# Antibody replacements at the interface with CopZ

The binder covers a highly charged face of CopZ, a copper chaperone from Halanaerobiales. This face joins glutamate-rich loops, a lysine-bearing helix and neighbouring strands around a small nonpolar patch.

Target sequence: MEKIKLYLEELSCPDCANKIEQVLNKTEGVKKADVHYTTSKANVEYDPEKIEISGLKKAVAKTGYKVEKTK

Starting antibody Fv: VH: QVQLVQSGAEVKKPGASVKVSCKASGYTFTDFNMHWVRQAPGQGLEWMGRIEPLFGRTKYAPRLQDRVTMTRDTSTSTVYMELSSLRSEDTAVYYCARLTRESGYEDYWGQGTTVTVSS VL: DVVMTQSPLSLPVTLGQPASISCKSSQSLLDSNGKNRLNWFQQRPGQSPRRLIYEASRLDSGVPDRFSGSGSGTDFTLKISRVEAEDVGVYYCMQDLRTPYTFGQGTRLEIK

The predicted pose of the binder on its target:
Amino acid sequence: MEKIKLYLEELSCPDCANKIEQVLNKTEGVKKADVHYTTSKANVEYDPEKIEISGLKKAVAKTGYKVEKTK
Amino acid sequence: QVQLVQSGAEVKKPGASVKVSCKASGYTFTDFNMHWVRQAPGQGLEWMGRIEPLFGRTKYAPRLQDRVTMTRDTSTSTVYMELSSLRSEDTAVYYCARLTRESGYEDYWGQGTTVTVSS
Amino acid sequence: DVVMTQSPLSLPVTLGQPASISCKSSQSLLDSNGKNRLNWFQQRPGQSPRRLIYEASRLDSGVPDRFSGSGSGTDFTLKISRVEAEDVGVYYCMQDLRTPYTFGQGTRLEIK
């Protein structure tokens, strides 16, 4: 399992953060995702044999939000 | 738009090493794994391994694990594959490829680099 | 390692006729989400490979709809409904369920 931080475009509401978190947690290869509304960041633990960074960004994009940076 | 450009052809003697480069452009380099695939003359395709450019993590085919090293330089968006202790059976065209399991992304391949190992 | 076996290895076809290529894996290619981790590649003479199909049956962008993929688990098929001159080349199946990723031996499609 590996960890990554997703820097999101500014989230407009706490429900937006919850939606992104739910989508990430339902994504194959994601073990755990915690999305923080106030900082617009997501901490994601994932299996690199099942999903790559482009897949994580695509999952977030389903919610209408964009990942601006990864670390 | 997406482009993978590889270094030029190489002729090597048995026991030497070769390092092939693959420069990526037209996309966010660190978002996608880069794979290396080779093809001996008249033969099929062999997966050699992959690198995850953001963290530099690698996975190699077990047959090549002792001889292959993949690295990257994020500042130049370039991946390298080095194969050591070359043998005549390593004569092949070496491709870098952006392959992904995610829908909505096309594969992209470099033009191939011919490596010839001869005495 | 997952062994991928293609048949036939040589496939002469008349222009305008259908073609069918079989790929069998030594292990099931179903992932935990029920997706088949099977890809089909085309390599035209003198060119780099190009993916045609992913997840056994999903067509990549820009691939003509005369190509289709089917199958599940261990048995997969690539079909070309009407072969055109530009379809000449070698076709490979590849599994990406587990490393090392492995290819079939290739099927050479030729116009007779």

All structures and binding outcomes here come from computation, not experiment. Binder residues carry H: for the heavy chain or L: for the light chain, while target residues have no prefix. Numbering is sequential along each chain. Each candidate is built on, and compared with, the working design, meaning the best one so far.

## H:F55D

H:F55D is predicted to be strongly deleterious. In CDR-H2, the phenylalanine rests against I4 and K71, whereas the aspartate candidate cannot be placed reliably on the target. A short, charged side chain is probably a poor partner for I4. The starting design stays.

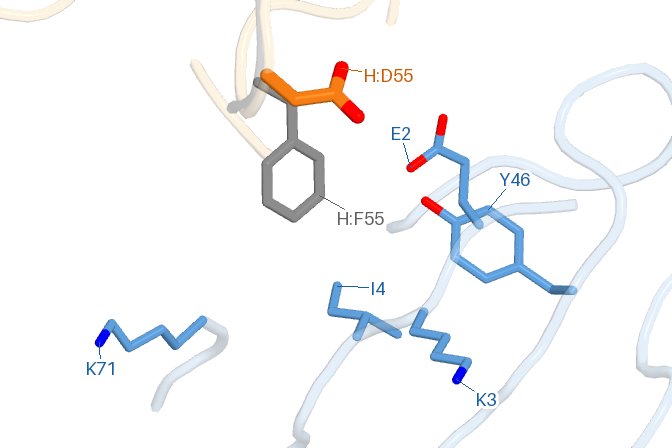
H:F55D beside E2, I4, Y46 and K71, with the old side chain gray, the new one orange and target residues blue. These views use one predicted model apiece and draw its polar contacts as dashes; some don't hold up in repeat predictions, and the text doesn't count them.

## H:S103Y

The prediction for H:S103Y is neutral. This CDR-H3 serine hydrogen-bonds to K58 through both backbone and side chain, and tyrosine keeps only the backbone bond. The serine hydroxyl therefore seems dispensable, but tyrosine offers no gain and is not adopted.

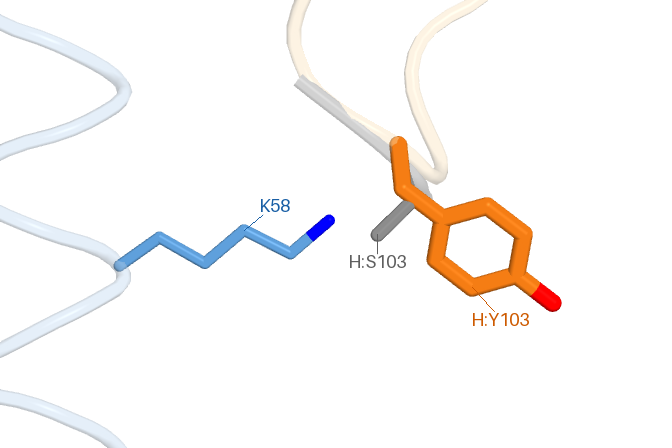
H:S103Y next to target K58.

## H:S103R

H:S103R is also predicted to be neutral. The backbone bond to K58 again survives, while the side-chain bond goes and H:Y105 loses its packing against S54. The position appears tolerant of quite different side chains. Serine remains.

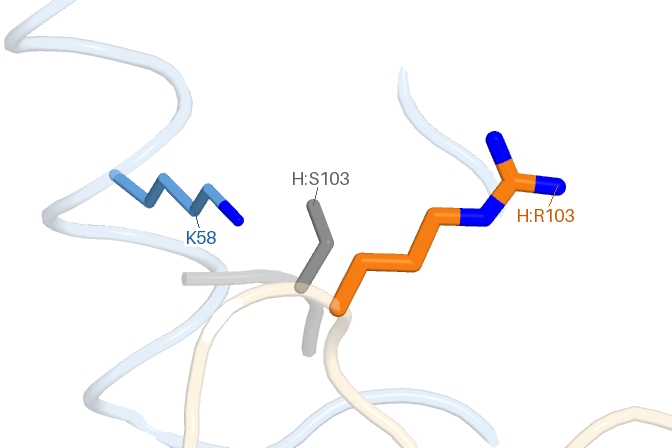
H:S103R next to target K58.

## H:E102R

H:E102R is predicted to diminish binding and is set aside. The CDR-H3 glutamate lies against G55 in the helix, and arginine leaves the binding arrangement uncertain. A plausible cause is the arrival of a long, positive side chain near K58.

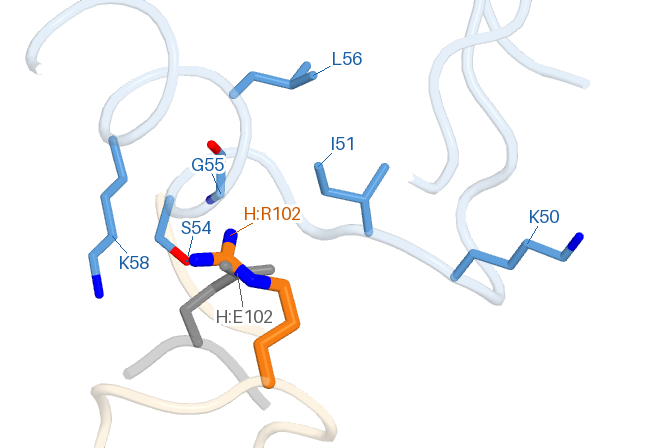
H:E102R with target K50, S54, G55 and K58.

## H:E52I

A large boost in binding is predicted for H:E52I. The binder's glutamate only grazes Y46 and P48, while isoleucine packs against P48. This nonpolar spot likely prefers a hydrocarbon to a carboxylate that must shed water without gaining a partner.

Nearby, H:F55 shifts from K71 to E2, and H:R57 stops packing there. A backbone hydrogen bond to target E52 passes from H:N33 to H:R101. The replacement enters the working design.

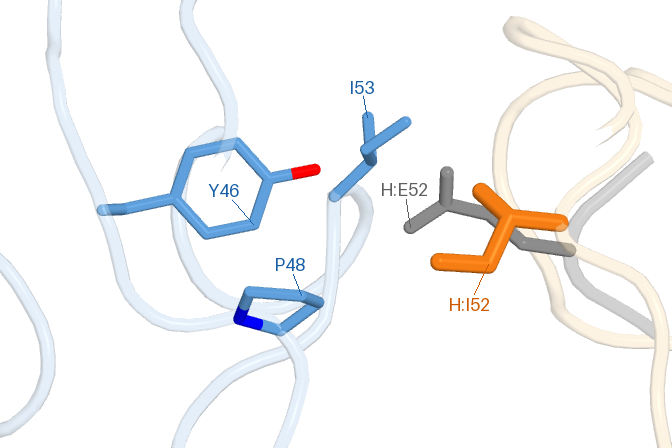
H:E52I with target Y46, P48 and I53.

## L:R37Y

L:R37Y is predicted to be beneficial and is carried forward. The CDR-L1 arginine has no stable contact with the target, and tyrosine just reaches E28 and K50. Removing a positive charge near K50 may help, though the effect could be indirect. H:N33 gains hydrogen bonds to P48 and E52, and H:D31 settles against S54. Meanwhile, the bonds from L:S32 to E28 and from H:R101 to E52 disappear.

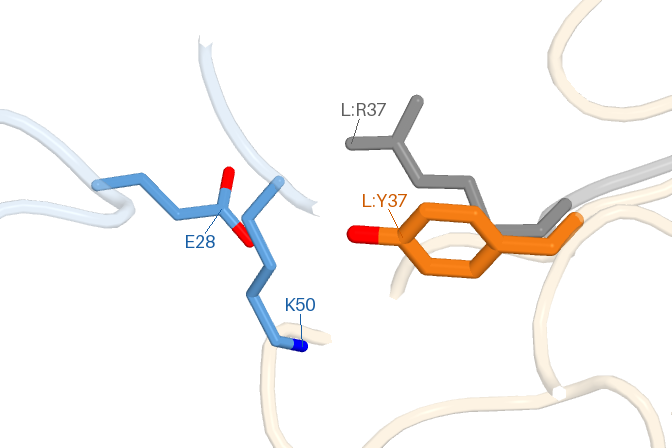
L:R37Y near E28 and K50, with the old binder laid onto the new pose.

## H:T30I/H:L54A/H:L99F

Together, H:T30I/H:L54A/H:L99F are predicted to be deleterious, and none is kept. H:L54 packs against I4 and I53, but alanine merely brushes I53, and neighbouring H:F55 also loses I4. The other two positions stay at the margin, H:I30 near I53 and T70, and H:F99 near E52. Reduced cover of the nonpolar patch is a reasonable explanation, although this candidate does not separate the three effects.

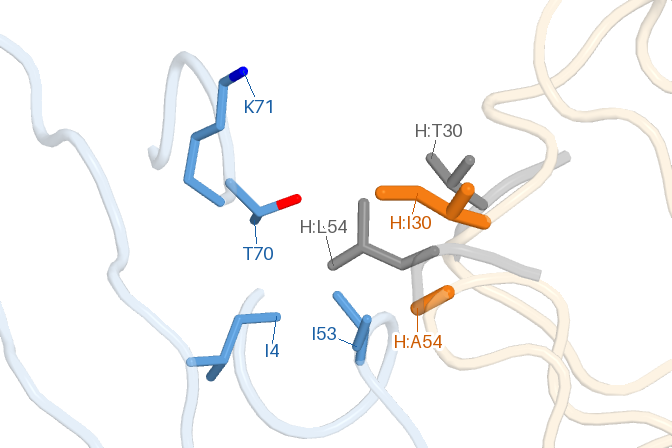
H:L54A and H:T30I with target I4, I53, T70 and K71.

## L:D96N

L:D96N leaves predicted binding about the same. Neither aspartate nor asparagine engages the target steadily from this CDR-L3 position, so the charge seems to matter little. Some heavy-chain contacts shift without net benefit, and the working design is unchanged.

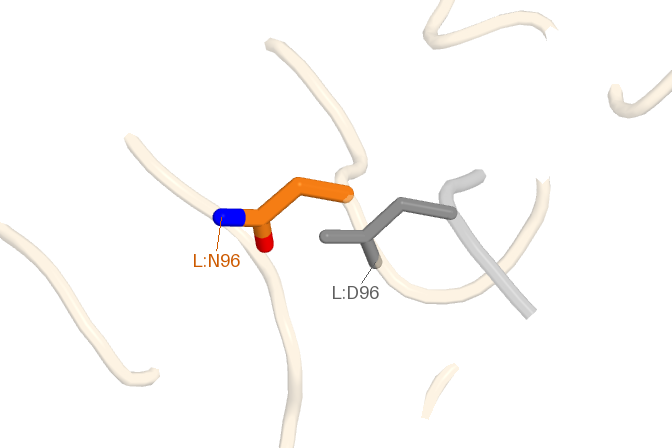
L:D96N, with no target residue close enough to draw.

## H:R101T/L:N33D/L:Y101F

Binding is predicted to diminish with H:R101T/L:N33D/L:Y101F. Threonine gives up the arginine's hydrogen bond to the E49 backbone, and phenylalanine lacks the hydroxyl that bonds to E49. L:N33D turns a hydrogen-bond partner of E28 into a nearby negative charge. Each replacement removes a polar link to the acidic loops, so any could contribute. All are dropped.

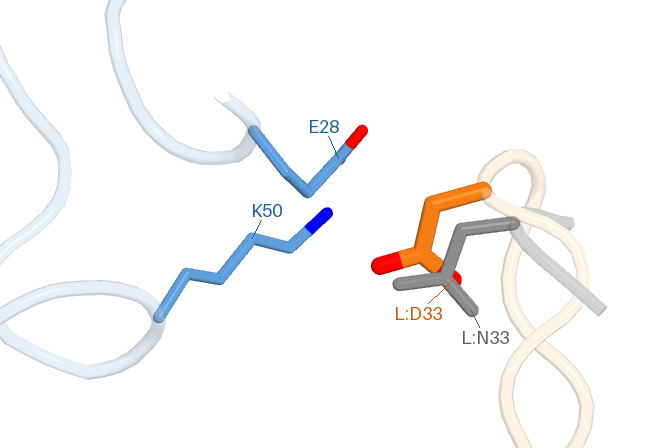
L:N33D with target E28 and K50.

## H:R50L

H:R50L is predicted to diminish binding sharply. The CDR-H2 arginine forms a salt bridge with E49, while leucine makes no lasting contact. H:K59 picks up a bridge to E49, apparently without making up the difference, and L:D31 loses its bridge to K50. A well-placed positive charge seems important here, and arginine stays.

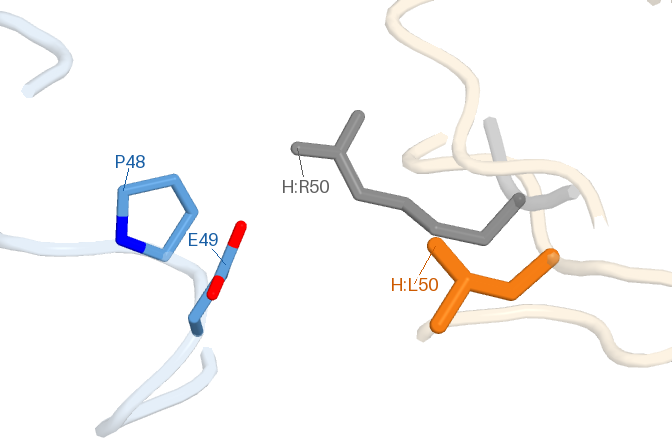
H:R50L with target P48 and E49.

## L:D31N

L:D31N is predicted to be deleterious. The aspartate sits close to the like charge of E28 but also forms a salt bridge with K50. Asparagine removes both interactions and only skims E28, while H:N33 loses its hydrogen bonds to P48 and E52. These losses may outweigh the relief from repulsion. Aspartate is retained.

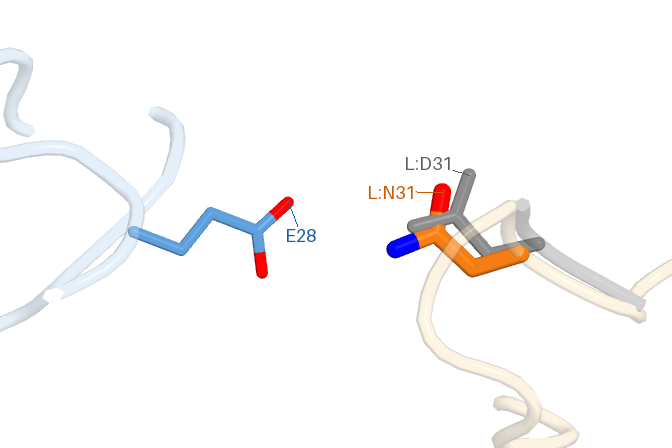
L:D31N near E28, with the old binder laid onto the new pose.

## H:E102M

A neutral effect is predicted for H:E102M, which is not adopted. Methionine forfeits the glutamate's hydrogen bond to the E52 backbone, but keeps the contact with G55 and extends it to S54. Read alongside H:E102R, this suggests that the position can do without a negative charge yet dislikes a positive one.

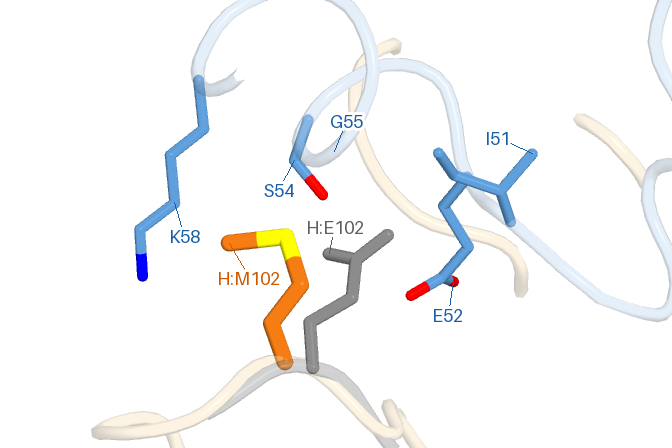
H:E102M with target E52, S54, G55 and K58.

## H:L54I

H:L54I is predicted to be neutral. Leucine covers I4 and I53, whereas its isomer covers I53 and T70. Similar nonpolar bulk appears to serve equally well despite the different branching. The working design keeps leucine.

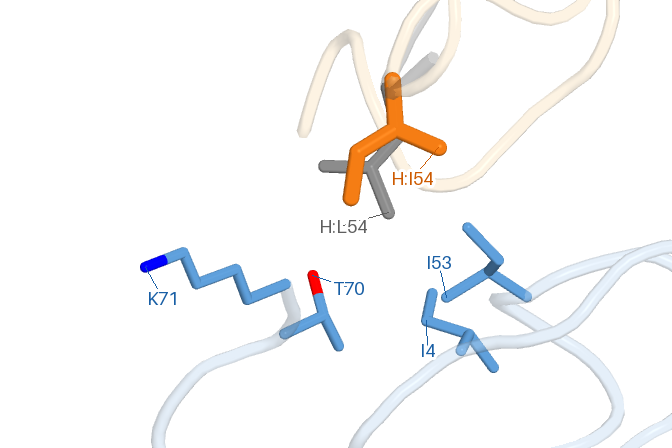
H:L54I with target I4, I53, T70 and K71.

## H:F55Y

For H:F55Y, the prediction is strongly deleterious. Phenylalanine lies against E2 and I4. Tyrosine keeps I4 and adds a hydrogen bond to the K3 backbone, but no longer packs against E2. The contacts alone do not explain so large a drop, though the hydroxyl may be costly to bury or to fit. Phenylalanine stays.

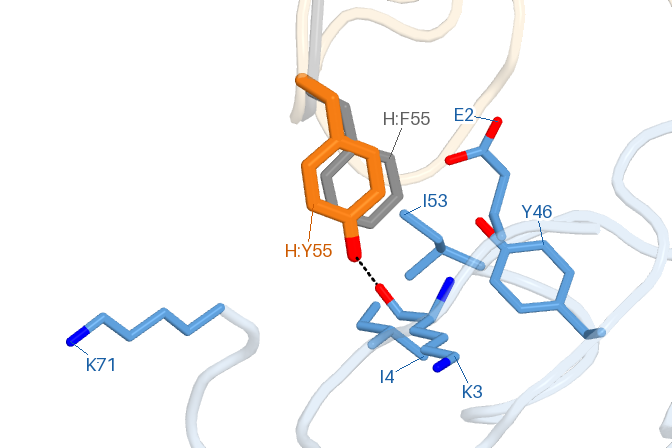
H:F55Y with target E2, K3, I4 and Y46.

## L:T99Y

L:T99Y is predicted to diminish binding and is discarded. The CDR-L3 threonine hardly reaches E49, while tyrosine both packs against it and hydrogen-bonds to it. However, L:Y101 loses its own bond to E49, H:N33 loses its bond to P48, and H:I52 comes away from E2. The larger ring may displace more than it adds.

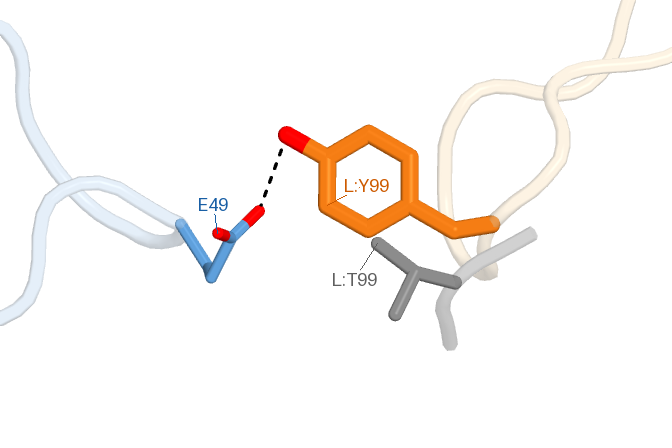
L:T99Y next to target E49.

## H:T30M

Predicted binding is essentially unchanged by H:T30M. Threonine and methionine both make only glancing contact with I53, so the longer side chain seems to find little to hold at this edge of CDR-H1. Threonine remains.

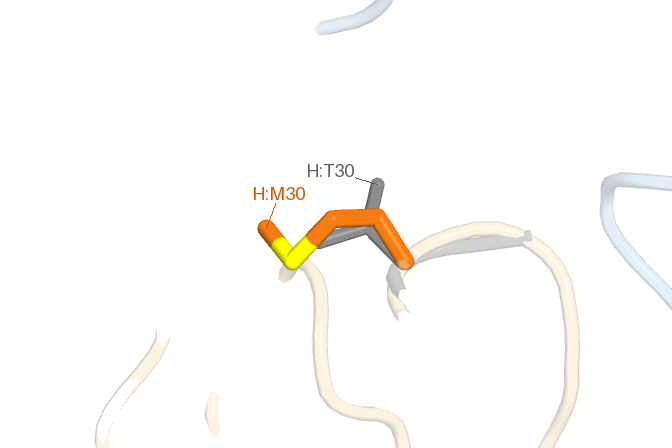
H:T30M, with no target residue close enough to draw.

## H:F55L/H:Y105E/L:Y101W

H:F55L/H:Y105E/L:Y101W is predicted to boost binding, and all three replacements are kept. Leucine preserves the phenylalanine's packing against E2 and I4. H:Y105E trades contact with S54 for packing and a salt bridge at K58. H:E102 now bridges to K58 as well, while H:S103 loses its backbone bond there. L:Y101W gives up the hydrogen bond to E49 and has no steady target contact.

Better charge pairing around K58 could account for the gain, but no replacement is tested alone, so the credit belongs to the set.

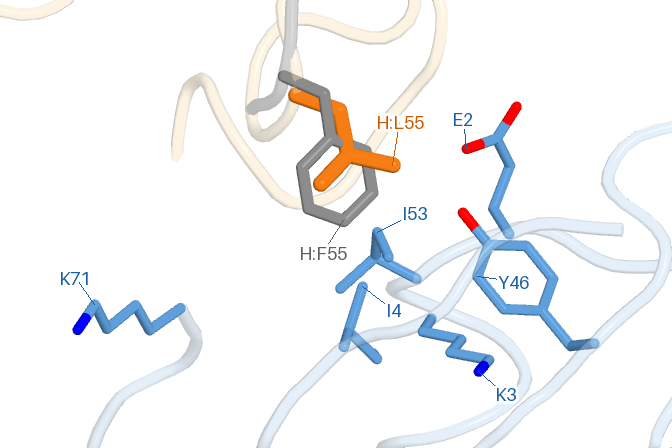
H:F55L with target E2, I4, Y46 and I53.

## The design with H:E52I/H:F55L/H:Y105E/L:R37Y/L:Y101W

The best design overall carries these five replacements. It is predicted to bind far better than the start, and its interface is modelled with confidence.

Final sequence: VH: QVQLVQSGAEVKKPGASVKVSCKASGYTFTDFNMHWVRQAPGQGLEWMGRIIPLLGRTKYAPRLQDRVTMTRDTSTSTVYMELSSLRSEDTAVYYCARLTRESGEEDYWGQGTTVTVSS VL: DVVMTQSPLSLPVTLGQPASISCKSSQSLLDSNGKNYLNWFQQRPGQSPRRLIYEASRLDSGVPDRFSGSGSGTDFTLKISRVEAEDVGVYYCMQDLRTPWTFGQGTRLEIK

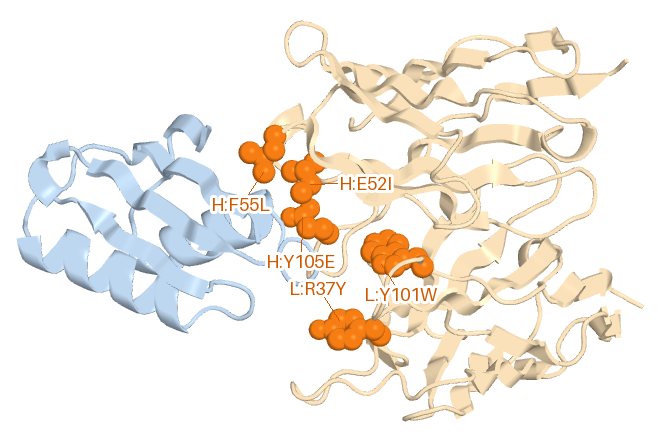
The whole final complex, with the target pale blue, the binder pale orange and side chains that differ from the start as orange spheres.

## What CopZ wants from a binder

Over I4, P48 and I53, the predictions favor nonpolar CDR-H2 side chains: isoleucine at H:52, leucine or isoleucine at H:54, and phenylalanine or leucine at H:55, the latter seen only in combination. They strongly disfavor aspartate or tyrosine at H:55.

Around that patch, they favor matched charges and hydrogen bonds. H:R50 opposite E49 is the clearest case, and aspartate is preferred to asparagine at L:31, near E28 and K50. The final model also pairs H:R57 with E2, H:D31 with K57, and H:N33 and H:T100 with E52, although these positions are untested. The bonds from H:R101 to E49 and from L:N33 to E28 look worth preserving, on the evidence of a combined replacement. Near K58, the best design uses glutamates at H:102 and H:105. Methionine is tolerated at H:102, but arginine is best avoided there.

The replacements tried at H:30, H:103 and L:96 bring no predicted gain. Nor is a new hydrogen bond enough in itself: tyrosines at H:55 and L:99 each make one, and both diminish predicted binding.